# Substitutions in an antibody Fv against a bacterial RNA polymerase alpha C-terminal domain protein

The target is a bacterial protein containing an RNA polymerase alpha subunit C-terminal domain. All structures and binding outcomes here are computed predictions, not measurements.

Target sequence: MVKENTILKKPLSHFALSDEFLEMARINRFNNLGEITKVPVSKLLKLPYFGYRVLNELITILKYYDVDSVLSDD

Starting Fv: VH: QVQLQESGPGLVKPSETLSLTCTVSGGSISNVLISWIRQPPGKGLEWIGYIDTDGNTDYNPSLKSRVTISVDTSKKQFSLKLSSVTAADTAVYYCARFNLRKLKLENVIWGQGTMVTVSS VL: QSALTQPASVSGSPGQSITISCTGTSSDVGYGLLISWYQQHPGKAPKFMIYDNSKRPSGVSNRFSGSKSGNTASLTISGLQAEDEADYYCSSGAIGESGAFGGGTKLTVL

The predicted pose of the binder on its target:
């Protein structure tokens, strides 16, 4: 990974994330966006508290920082 | 080529349940999300809710107490039920398919819509 | 809760450029400003015109362009033609769900 992925390693508290997103991250033990994006979207949607509202928020943040290419379908 | 077709009764009596089916043809329904949208005559588009092929749903809060969306994956059919209808539920009802693969909206497909009138 | 505000109507003459706005509320200012645009002629289903604020699906004329500044997304139609007379809706959503629609804008070509 190149330096532009340092945003993926920041603590989730760095971002303006919803309470729903933060509760999802706490339950699933995610500490940063990078840990989330390592999981394929189809598997993310099967995690507790991970629904389409959380996915929408994740994709939106990743596109804001121009790093959404790290997401995978499988 | 993927196509969507809404079907169901065009006339529903007040207090009854509106029931519609969206049938998907010409493609896989893997990794798709089906939304139901309605439009009262002369008015704007109103999102009703969506469902994926695993049965995960979300609903417009203003309709949530009256709406159920379901899927029959073997028939490639997505159903909408709206209970306790009134004249305010008179609208054209659309289904629309969103492709979740590659996380892009580039291929959004709408059905033609079906008019449902709620009248005595 | 996202709310998307559009002007009720805009008008322009053939050959002119016009812009339709779509403004989210301050509670939506985080990262939830990925806007799609739909065109709807009377009696027809909406047509997908713009996604991700500024991208055009295949087959959409380059006369249609989208942009965003802060909370406000804009659809610009250049070289206005009679066939552009329609209703235009913005919608928010990053993954293809139509979670909220603006109230719609009627474009009249004079």
């Amino acid at each position: 990974m190149v330096k532009e992925n340092t945003i993926l390693k920041k603590p989730l508290s760095h971002f303006a994330l919803s309470d729903e997103f933060l509760e999802m991250a706490r339950i699933n033990r995610f500490n940063n966006l990078g840990e989330i994006t390592k999981v394929p979207v189809s598997k993310l949607l099967k995690l507790p508290y991970f629904g389409y509202r959380v996915l929408n928020e994740l994709i939106t943040i990743l596109k804001y920082y121009d790093v959404d290419s790290v997401l995978s379908d499988d | 080529q993927v196509q969507l077709q809404e079907s169901g009764p065009g006339l529903v009596k007040p207090s009854e349940t509106l029931s519609l089916t969206c049938t998907v043809s010409g493609g896989s329904i893997s990794n798709v999300l089906i939304s139901w949208i309605r439009q009262p005559p002369g008015k704007g588009l109103e999102w009703i809710g969506y469902i994926d092929t695993d049965g995960n749903t979300d609903y417009n809060p203003s309709l949530k107490s009256r709406v159920t969306i379901s899927v029959d994956t073997s028939k490639k059919q997505f159903s909408l039920k709206l209970s306790s209808v009134t004249a305010a539920d008179t609208a054209v009802y659309y289904c629309a398919r969103f492709n979740l693969r590659k996380l892009k909206l580039e291929n959004v497909i709408w059905g033609q819509g079906t008019m449902v009138t709620v009248s005595s | 809760q996202s709310a998307l505000t559009q002007p009720a109507s805009v008008s322009g003459s053939p050959g002119q450029s016009i812009t339709i706005s779509c403004t989210g509320t301050s509670s939506d200012v985080g990262y939830g400003l990925l806007i799609s645009w739909y065109q709807q002629h009377p009696g027809k289903a909406p047509k997908f015109m713009i996604y991700d604020n500024s991208k055009r699906p295949s087959g959409v004329s380059n006369r249609f362009s989208g942009s965003k500044s802060g909370n406000t997304a804009s659809l610009t139609i250049s070289g206005l033609q009679a066939e552009d007379e329609a209703d235009y809706y913005c919608s928010s959503g990053a993954i293809g769900e139509s979670g909220a629609f603006g109230g719609g804008t009627k474009l009249t070509v004079l």

Numbering runs sequentially along each chain, without an antibody numbering scheme.

In the starting design, heavy-chain Leu33, Tyr50, Asp52 and Leu100 surround target Tyr52, together with light-chain Ile95. Heavy-chain Asp54 and Asp58 form salt bridges with target Lys46 and Arg53, while CDR-H3 reaches target Ile59, Leu71 and Asp73. The light chain lies along the target helix from Asn56 to Tyr65. This design is the first lead.

## Round 1: light-chain G30R

Versus the current lead, G30R is predicted to bind about equally well. Glycine has no lasting contact, whereas arginine rests against target Ala16. Heavy-chain Leu100 meanwhile leaves target Tyr52, which may offset the gain. The lead is unchanged.

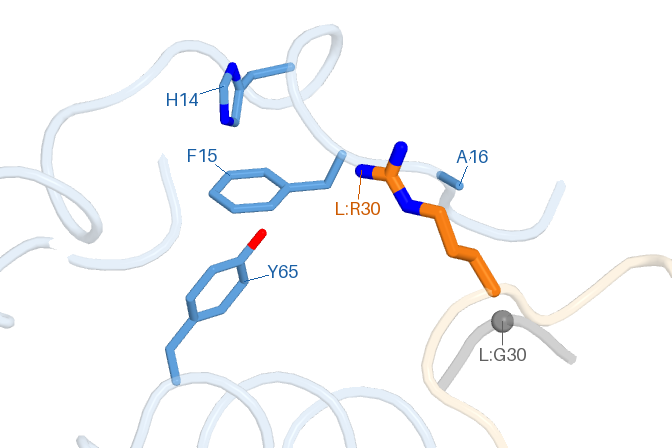
Light-chain G30R near target Phe15, Ala16 and Tyr65, with the old side chain gray, the new one orange and target residues blue. The close-ups each come from a single predicted structure, whose polar contacts are dashed; the description keeps to bonds found in a majority of the models.

## Round 2: heavy-chain L103F

Carrying L103F, the modelled complex appears about as stable as the current lead. The larger ring trades leucine's contacts with target Ile59 and Leu71 for target Val41. Heavy-chain Asp54 loses its salt bridge, and heavy-chain Lys102 its backbone hydrogen bond to target Asp73. Extra bulk seems to bring no net benefit, and leucine stays.

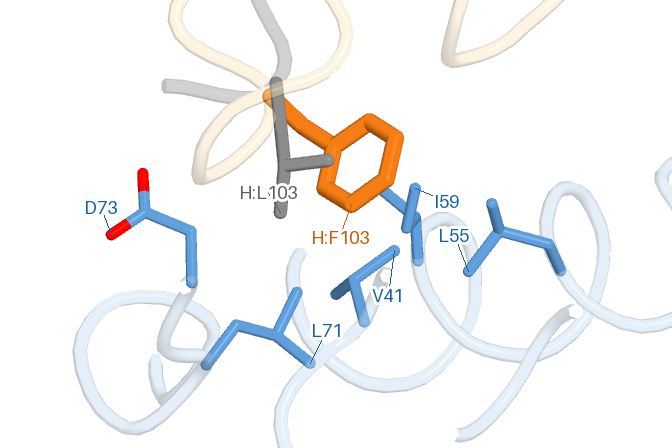
Heavy-chain L103F with target Val41, Ile59, Leu71 and Asp73.

## Round 3: light-chain E97Q

The predicted affinity conferred by E97Q roughly equals that of the current lead. Glutamate only grazes target Asn56, and neutral glutamine holds no contact, so the charge probably matters little. Glutamate stays.

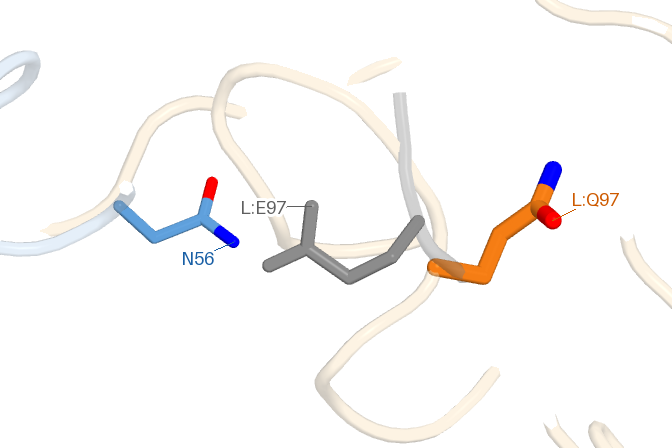
Light-chain E97Q beside target Asn56.

## Round 4: heavy-chain Y50L and light-chain G30R

For this pair, we'd expect binding to be stronger than the current lead's. In CDR-H2, leucine takes over tyrosine's packing against target Tyr52. Light-chain Arg30 again meets target Ala16, and heavy-chain Asp54 loses its salt bridge to target Lys46.

Since G30R alone is neutral, the gain likely comes from Y50L or the combination. A smaller aliphatic side chain may fit the target's ring more comfortably. Both substitutions are carried forward.

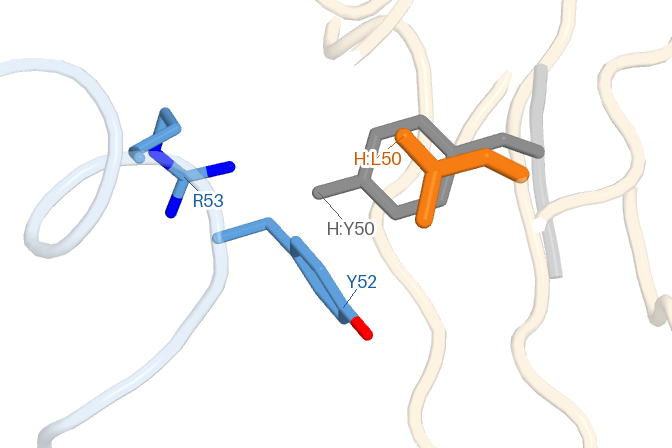
Heavy-chain Y50L with target Tyr52 and Arg53.

## Round 5: heavy-chain L103V

The L103V variant is predicted to bind about as well as the current lead. Leucine now sits against target Val41 and Leu71, and the shorter valine reaches neither, although light-chain Ile95 picks up target Ile59. Hydrophobic packing from position 103 seems dispensable. The lead is unchanged.

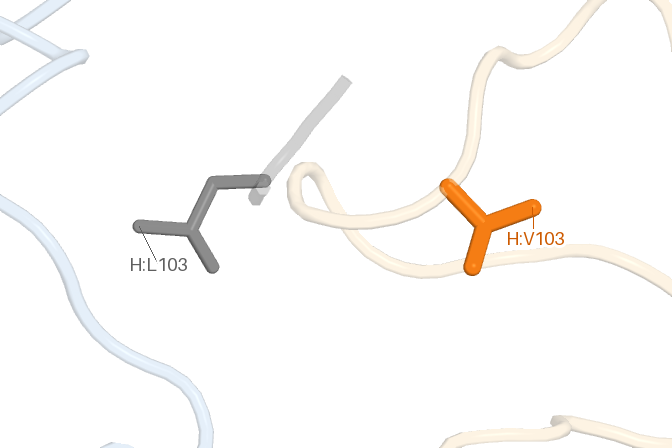
Heavy-chain L103V, with the old binder laid onto the new pose and no target residue close enough to draw.

## Round 6: heavy-chain N56S

Versus the current lead, N56S is predicted to bind worse. Asparagine brushes target Leu45 and Tyr52, while serine brushes only Tyr52. Such faint contacts do not readily explain the drop. Asparagine is retained.

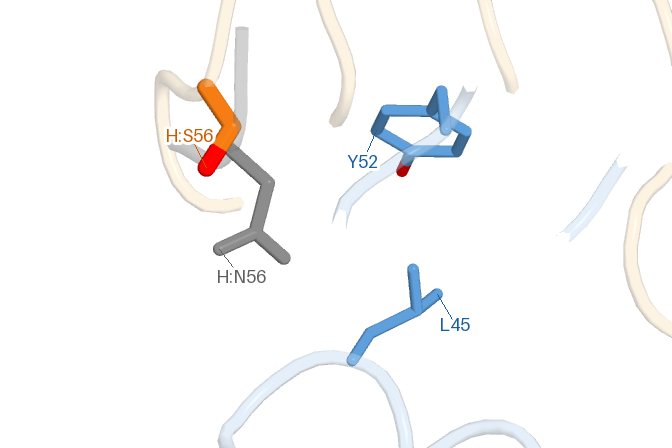
Heavy-chain N56S near target Leu45 and Tyr52.

## Round 7: heavy-chain Y59V

Carrying Y59V, the modelled complex appears about as stable as the current lead. Tyrosine only skims target Arg53 and valine loses that touch, suggesting a peripheral position. The substitution is set aside.

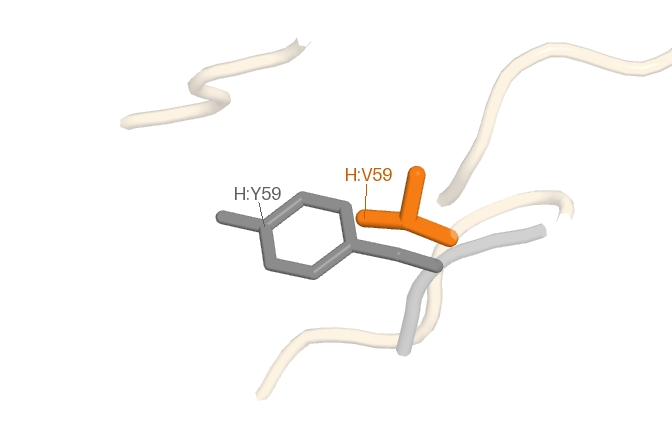
Heavy-chain Y59V, with no target residue close enough to draw.

## Round 8: light-chain Y31E and G32N

The predicted affinity conferred by this pair trails that of the current lead. In CDR-L1, Tyr31 nestles among target Ala16, Ile61, Tyr64 and Tyr65 and hydrogen-bonds to the Ala16 backbone. Glutamate keeps none of this. Asn32 meets target Tyr64 where glycine only grazed target Thr60, and light-chain Ile95 gains target Ile59.

Replacing a ring with a charge in a largely hydrophobic pocket is the likelier cost, though the pair does not isolate it. Neither substitution is kept.

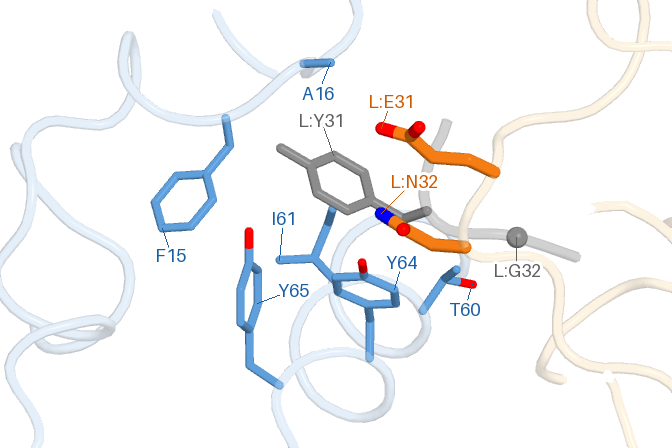
Light-chain Y31E and G32N with target Ala16, Thr60, Ile61, Tyr64 and Tyr65.

## Round 9: heavy-chain D58E and L103D

For this pair, we'd expect binding to be stronger than the current lead's. The longer Glu58 preserves the salt bridge to target Arg53 and also reaches target Tyr52. Asp103 gives up leucine's packing on target Val41 and Leu71 and sits near target Asp73, a normally unfavorable meeting of like charges.

However, neighboring heavy-chain Lys102 gains hydrogen bonds to the backbone of target Ser69 and Leu71, so CDR-H3 may be settling into a better position. This round cannot divide the credit. Both substitutions enter the lead.

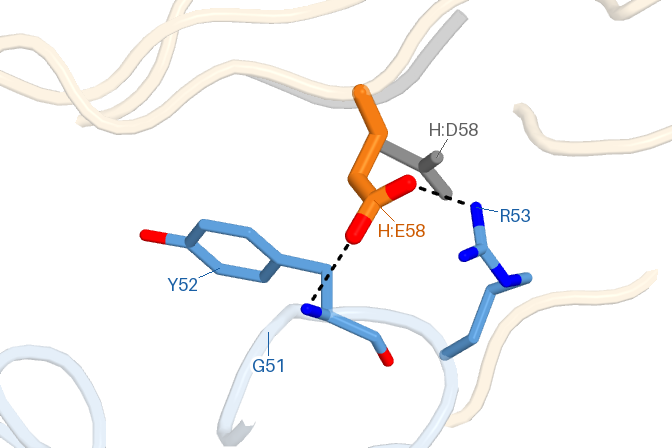
Heavy-chain D58E with target Tyr52 and Arg53.

## Round 10: light-chain G32L and I95V

This variant is predicted to bind less avidly than the current lead. Leu32 loses glycine's faint touch on target Thr60. Val95 keeps isoleucine's contact with target Tyr52 and adds packing and a backbone hydrogen bond to target Asn56, while heavy-chain Arg101 gains a salt bridge to target Asp73.

Against these gains, light-chain Tyr31 loses its hydrogen bond to target Ala16. Replacing the adjacent glycine may distort CDR-L1, but either substitution could be responsible. Both are dropped.

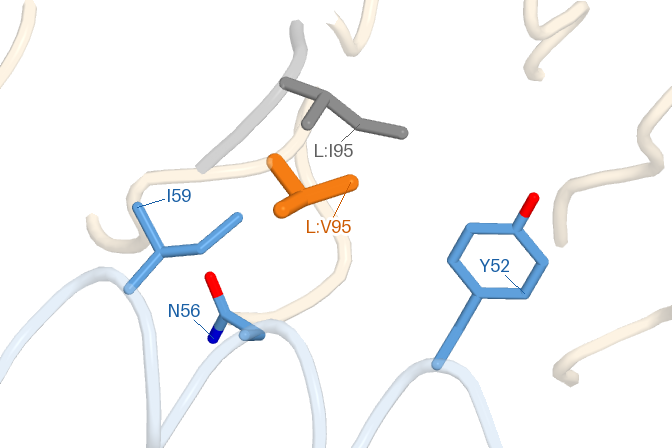
Light-chain I95V with target Tyr52, Asn56 and Ile59.

## Round 11: light-chain Y31M

Versus the current lead, Y31M is predicted to bind worse. Methionine retains only target Ile61, losing the hydrogen bond and the packing on target Ala16, Tyr64 and Tyr65. Together with round 8, this suggests that the pocket favors a broad ring with a hydrogen-bonding tip. Tyrosine stays.

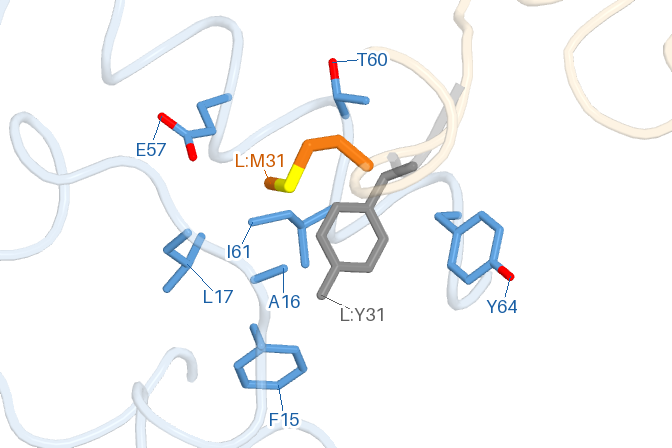
Light-chain Y31M with target Ala16, Ile61 and Tyr64.

## Round 12: heavy-chain D52P

Carrying D52P, the modelled complex appears more stable than the current lead. Aspartate lies against target Tyr52 and hydrogen-bonds to it, whereas proline packs against target Leu45. Heavy-chain Asp54 gains packing on target Lys46, and heavy-chain Leu100 leaves Tyr52. Heavy-chain Lys102 settles against target Ser69 and Leu71 but loses its hydrogen bond to Ser69.

Proline may help by stiffening CDR-H2 and offering a nonpolar surface to Leu45. This variant becomes the lead.

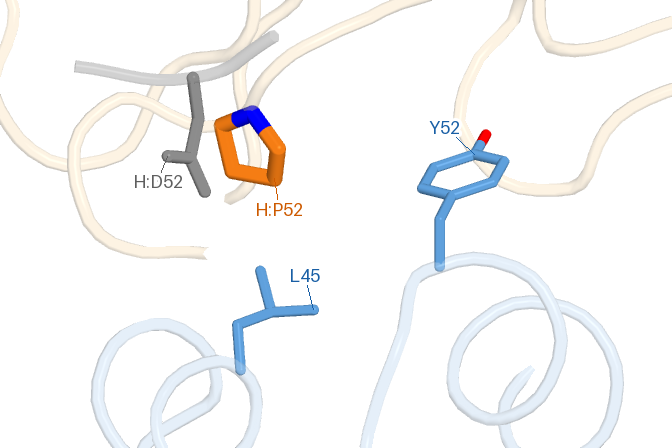
Heavy-chain D52P with target Leu45 and Tyr52.

## Round 13: heavy-chain R101S and E106D

The predicted affinity conferred by this pair trails that of the current lead. Arg101 lies along target Asp73 and holds target Asp74 through a salt bridge and a hydrogen bond to its backbone. Serine merely brushes Asp73. Neither acid at position 106 holds a target contact.

Heavy-chain Asp54 regains its salt bridge and heavy-chain Asn56 hydrogen-bonds to the target Leu45 backbone, apparently without making up the loss. Removing a positive charge from the target's acidic tail is the probable cause, though it is not tested alone. The lead is unchanged.

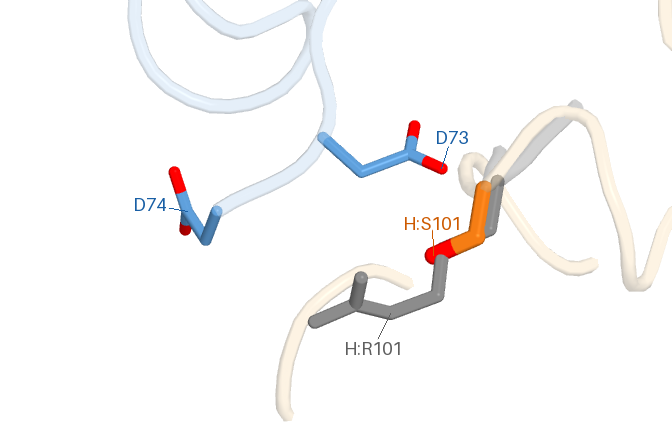
Heavy-chain R101S with target Asp73 and Asp74.

## Round 14: heavy-chain E58D and light-chain S98G

For this pair, we'd expect binding to be on par with the current lead's. Either acid at heavy-chain 58 packs against target Arg53 and forms the salt bridge. Gly98 loses serine's contact with target Tyr52, but light-chain Glu97 steps in with packing and a hydrogen bond.

The acid's length seems unimportant, which points tentatively to L103D as the source of the gain in round 9. Neither substitution is adopted.

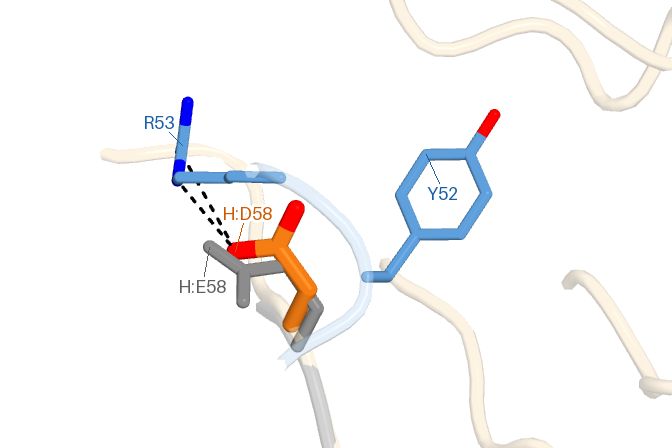
Heavy-chain E58D with target Tyr52 and Arg53.

## Round 15: heavy-chain D103F and V108I

This variant is predicted to bind far less avidly than the current lead. Phenylalanine removes the like-charge pairing with target Asp73 and packs against target Val41, Ile59 and Leu71. Position 108 has no lasting target contact with either side chain. These seemingly favorable changes do not explain the large drop. Both substitutions are dropped.

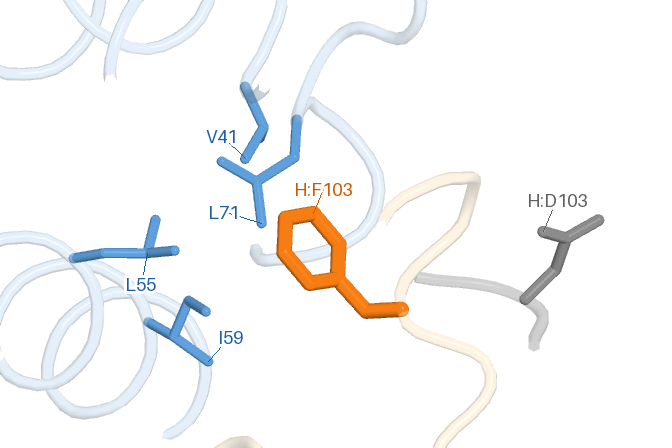
Heavy-chain D103F with target Val41, Ile59 and Leu71, the old binder laid onto the new pose.

## Round 16: heavy-chain D103F

Versus the current lead, D103F alone is predicted to bind far worse, so it is sufficient to account for round 15. The ring again meets target Val41 and Leu71. Heavy-chain Arg101 loses its hydrogen bond to the target Asp74 backbone, and heavy-chain Lys102 loses its packing on target Ser69 and its hydrogen bond to Leu71.

Leucine, phenylalanine and valine perform alike in the earlier leads. One reading is that none of these hydrophobic residues supports the loop arrangement that aspartate allows. Aspartate stays.

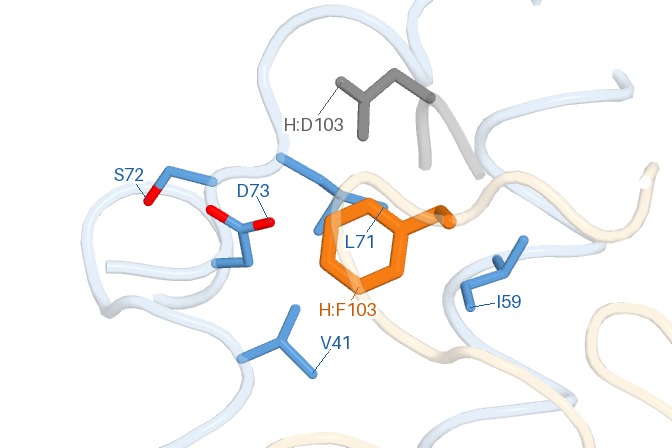
Heavy-chain D103F with target Val41, Leu71 and Asp73, the old binder laid onto the new pose.

## The final design

The best design overall is the lead from round 12, carrying heavy-chain Y50L, D52P, D58E and L103D and light-chain G30R. It is predicted to bind far better than the starting design, and its interface is modelled with confidence.

Final Fv: VH: QVQLQESGPGLVKPSETLSLTCTVSGGSISNVLISWIRQPPGKGLEWIGLIPTDGNTEYNPSLKSRVTISVDTSKKQFSLKLSSVTAADTAVYYCARFNLRKDKLENVIWGQGTMVTVSS VL: QSALTQPASVSGSPGQSITISCTGTSSDVRYGLLISWYQQHPGKAPKFMIYDNSKRPSGVSNRFSGSKSGNTASLTISGLQAEDEADYYCSSGAIGESGAFGGGTKLTVL

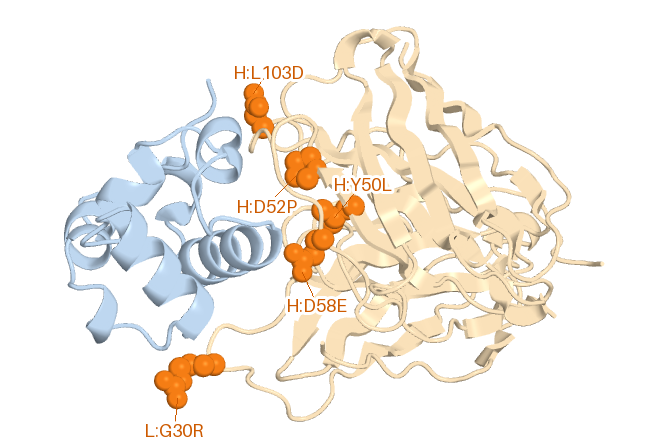
The whole final complex, with the target pale blue, the binder pale orange and side chains that differ from the start as orange spheres.

## What this target wants

Around target Tyr52 and Leu45, the predictions favor compact nonpolar side chains: heavy-chain Leu33, Leu50 and Pro52, with light-chain Ile95. Nearby, they favor asparagine over serine at heavy-chain 56, and accept either acid at heavy-chain 58 opposite target Arg53.

The pocket formed by target Ala16, Ile61, Tyr64 and Tyr65 favors tyrosine at light-chain 31. Glycine is the safer neighbor at 32, although it is only ever replaced alongside another substitution. Light-chain Leu34, Asp52 and Ala94 also hold the target helix, at Thr60, Lys63, Asn56 and Ile59, but remain untested.

At the target's acidic tail, the predictions favor long basic side chains at heavy-chain 101 and 102, followed by aspartate at 103. They argue against removing the Arg101 charge, giving up the light-chain Tyr31 ring, or placing phenylalanine at heavy-chain 103, where added hydrophobic contact can come at the expense of its neighbors' grip.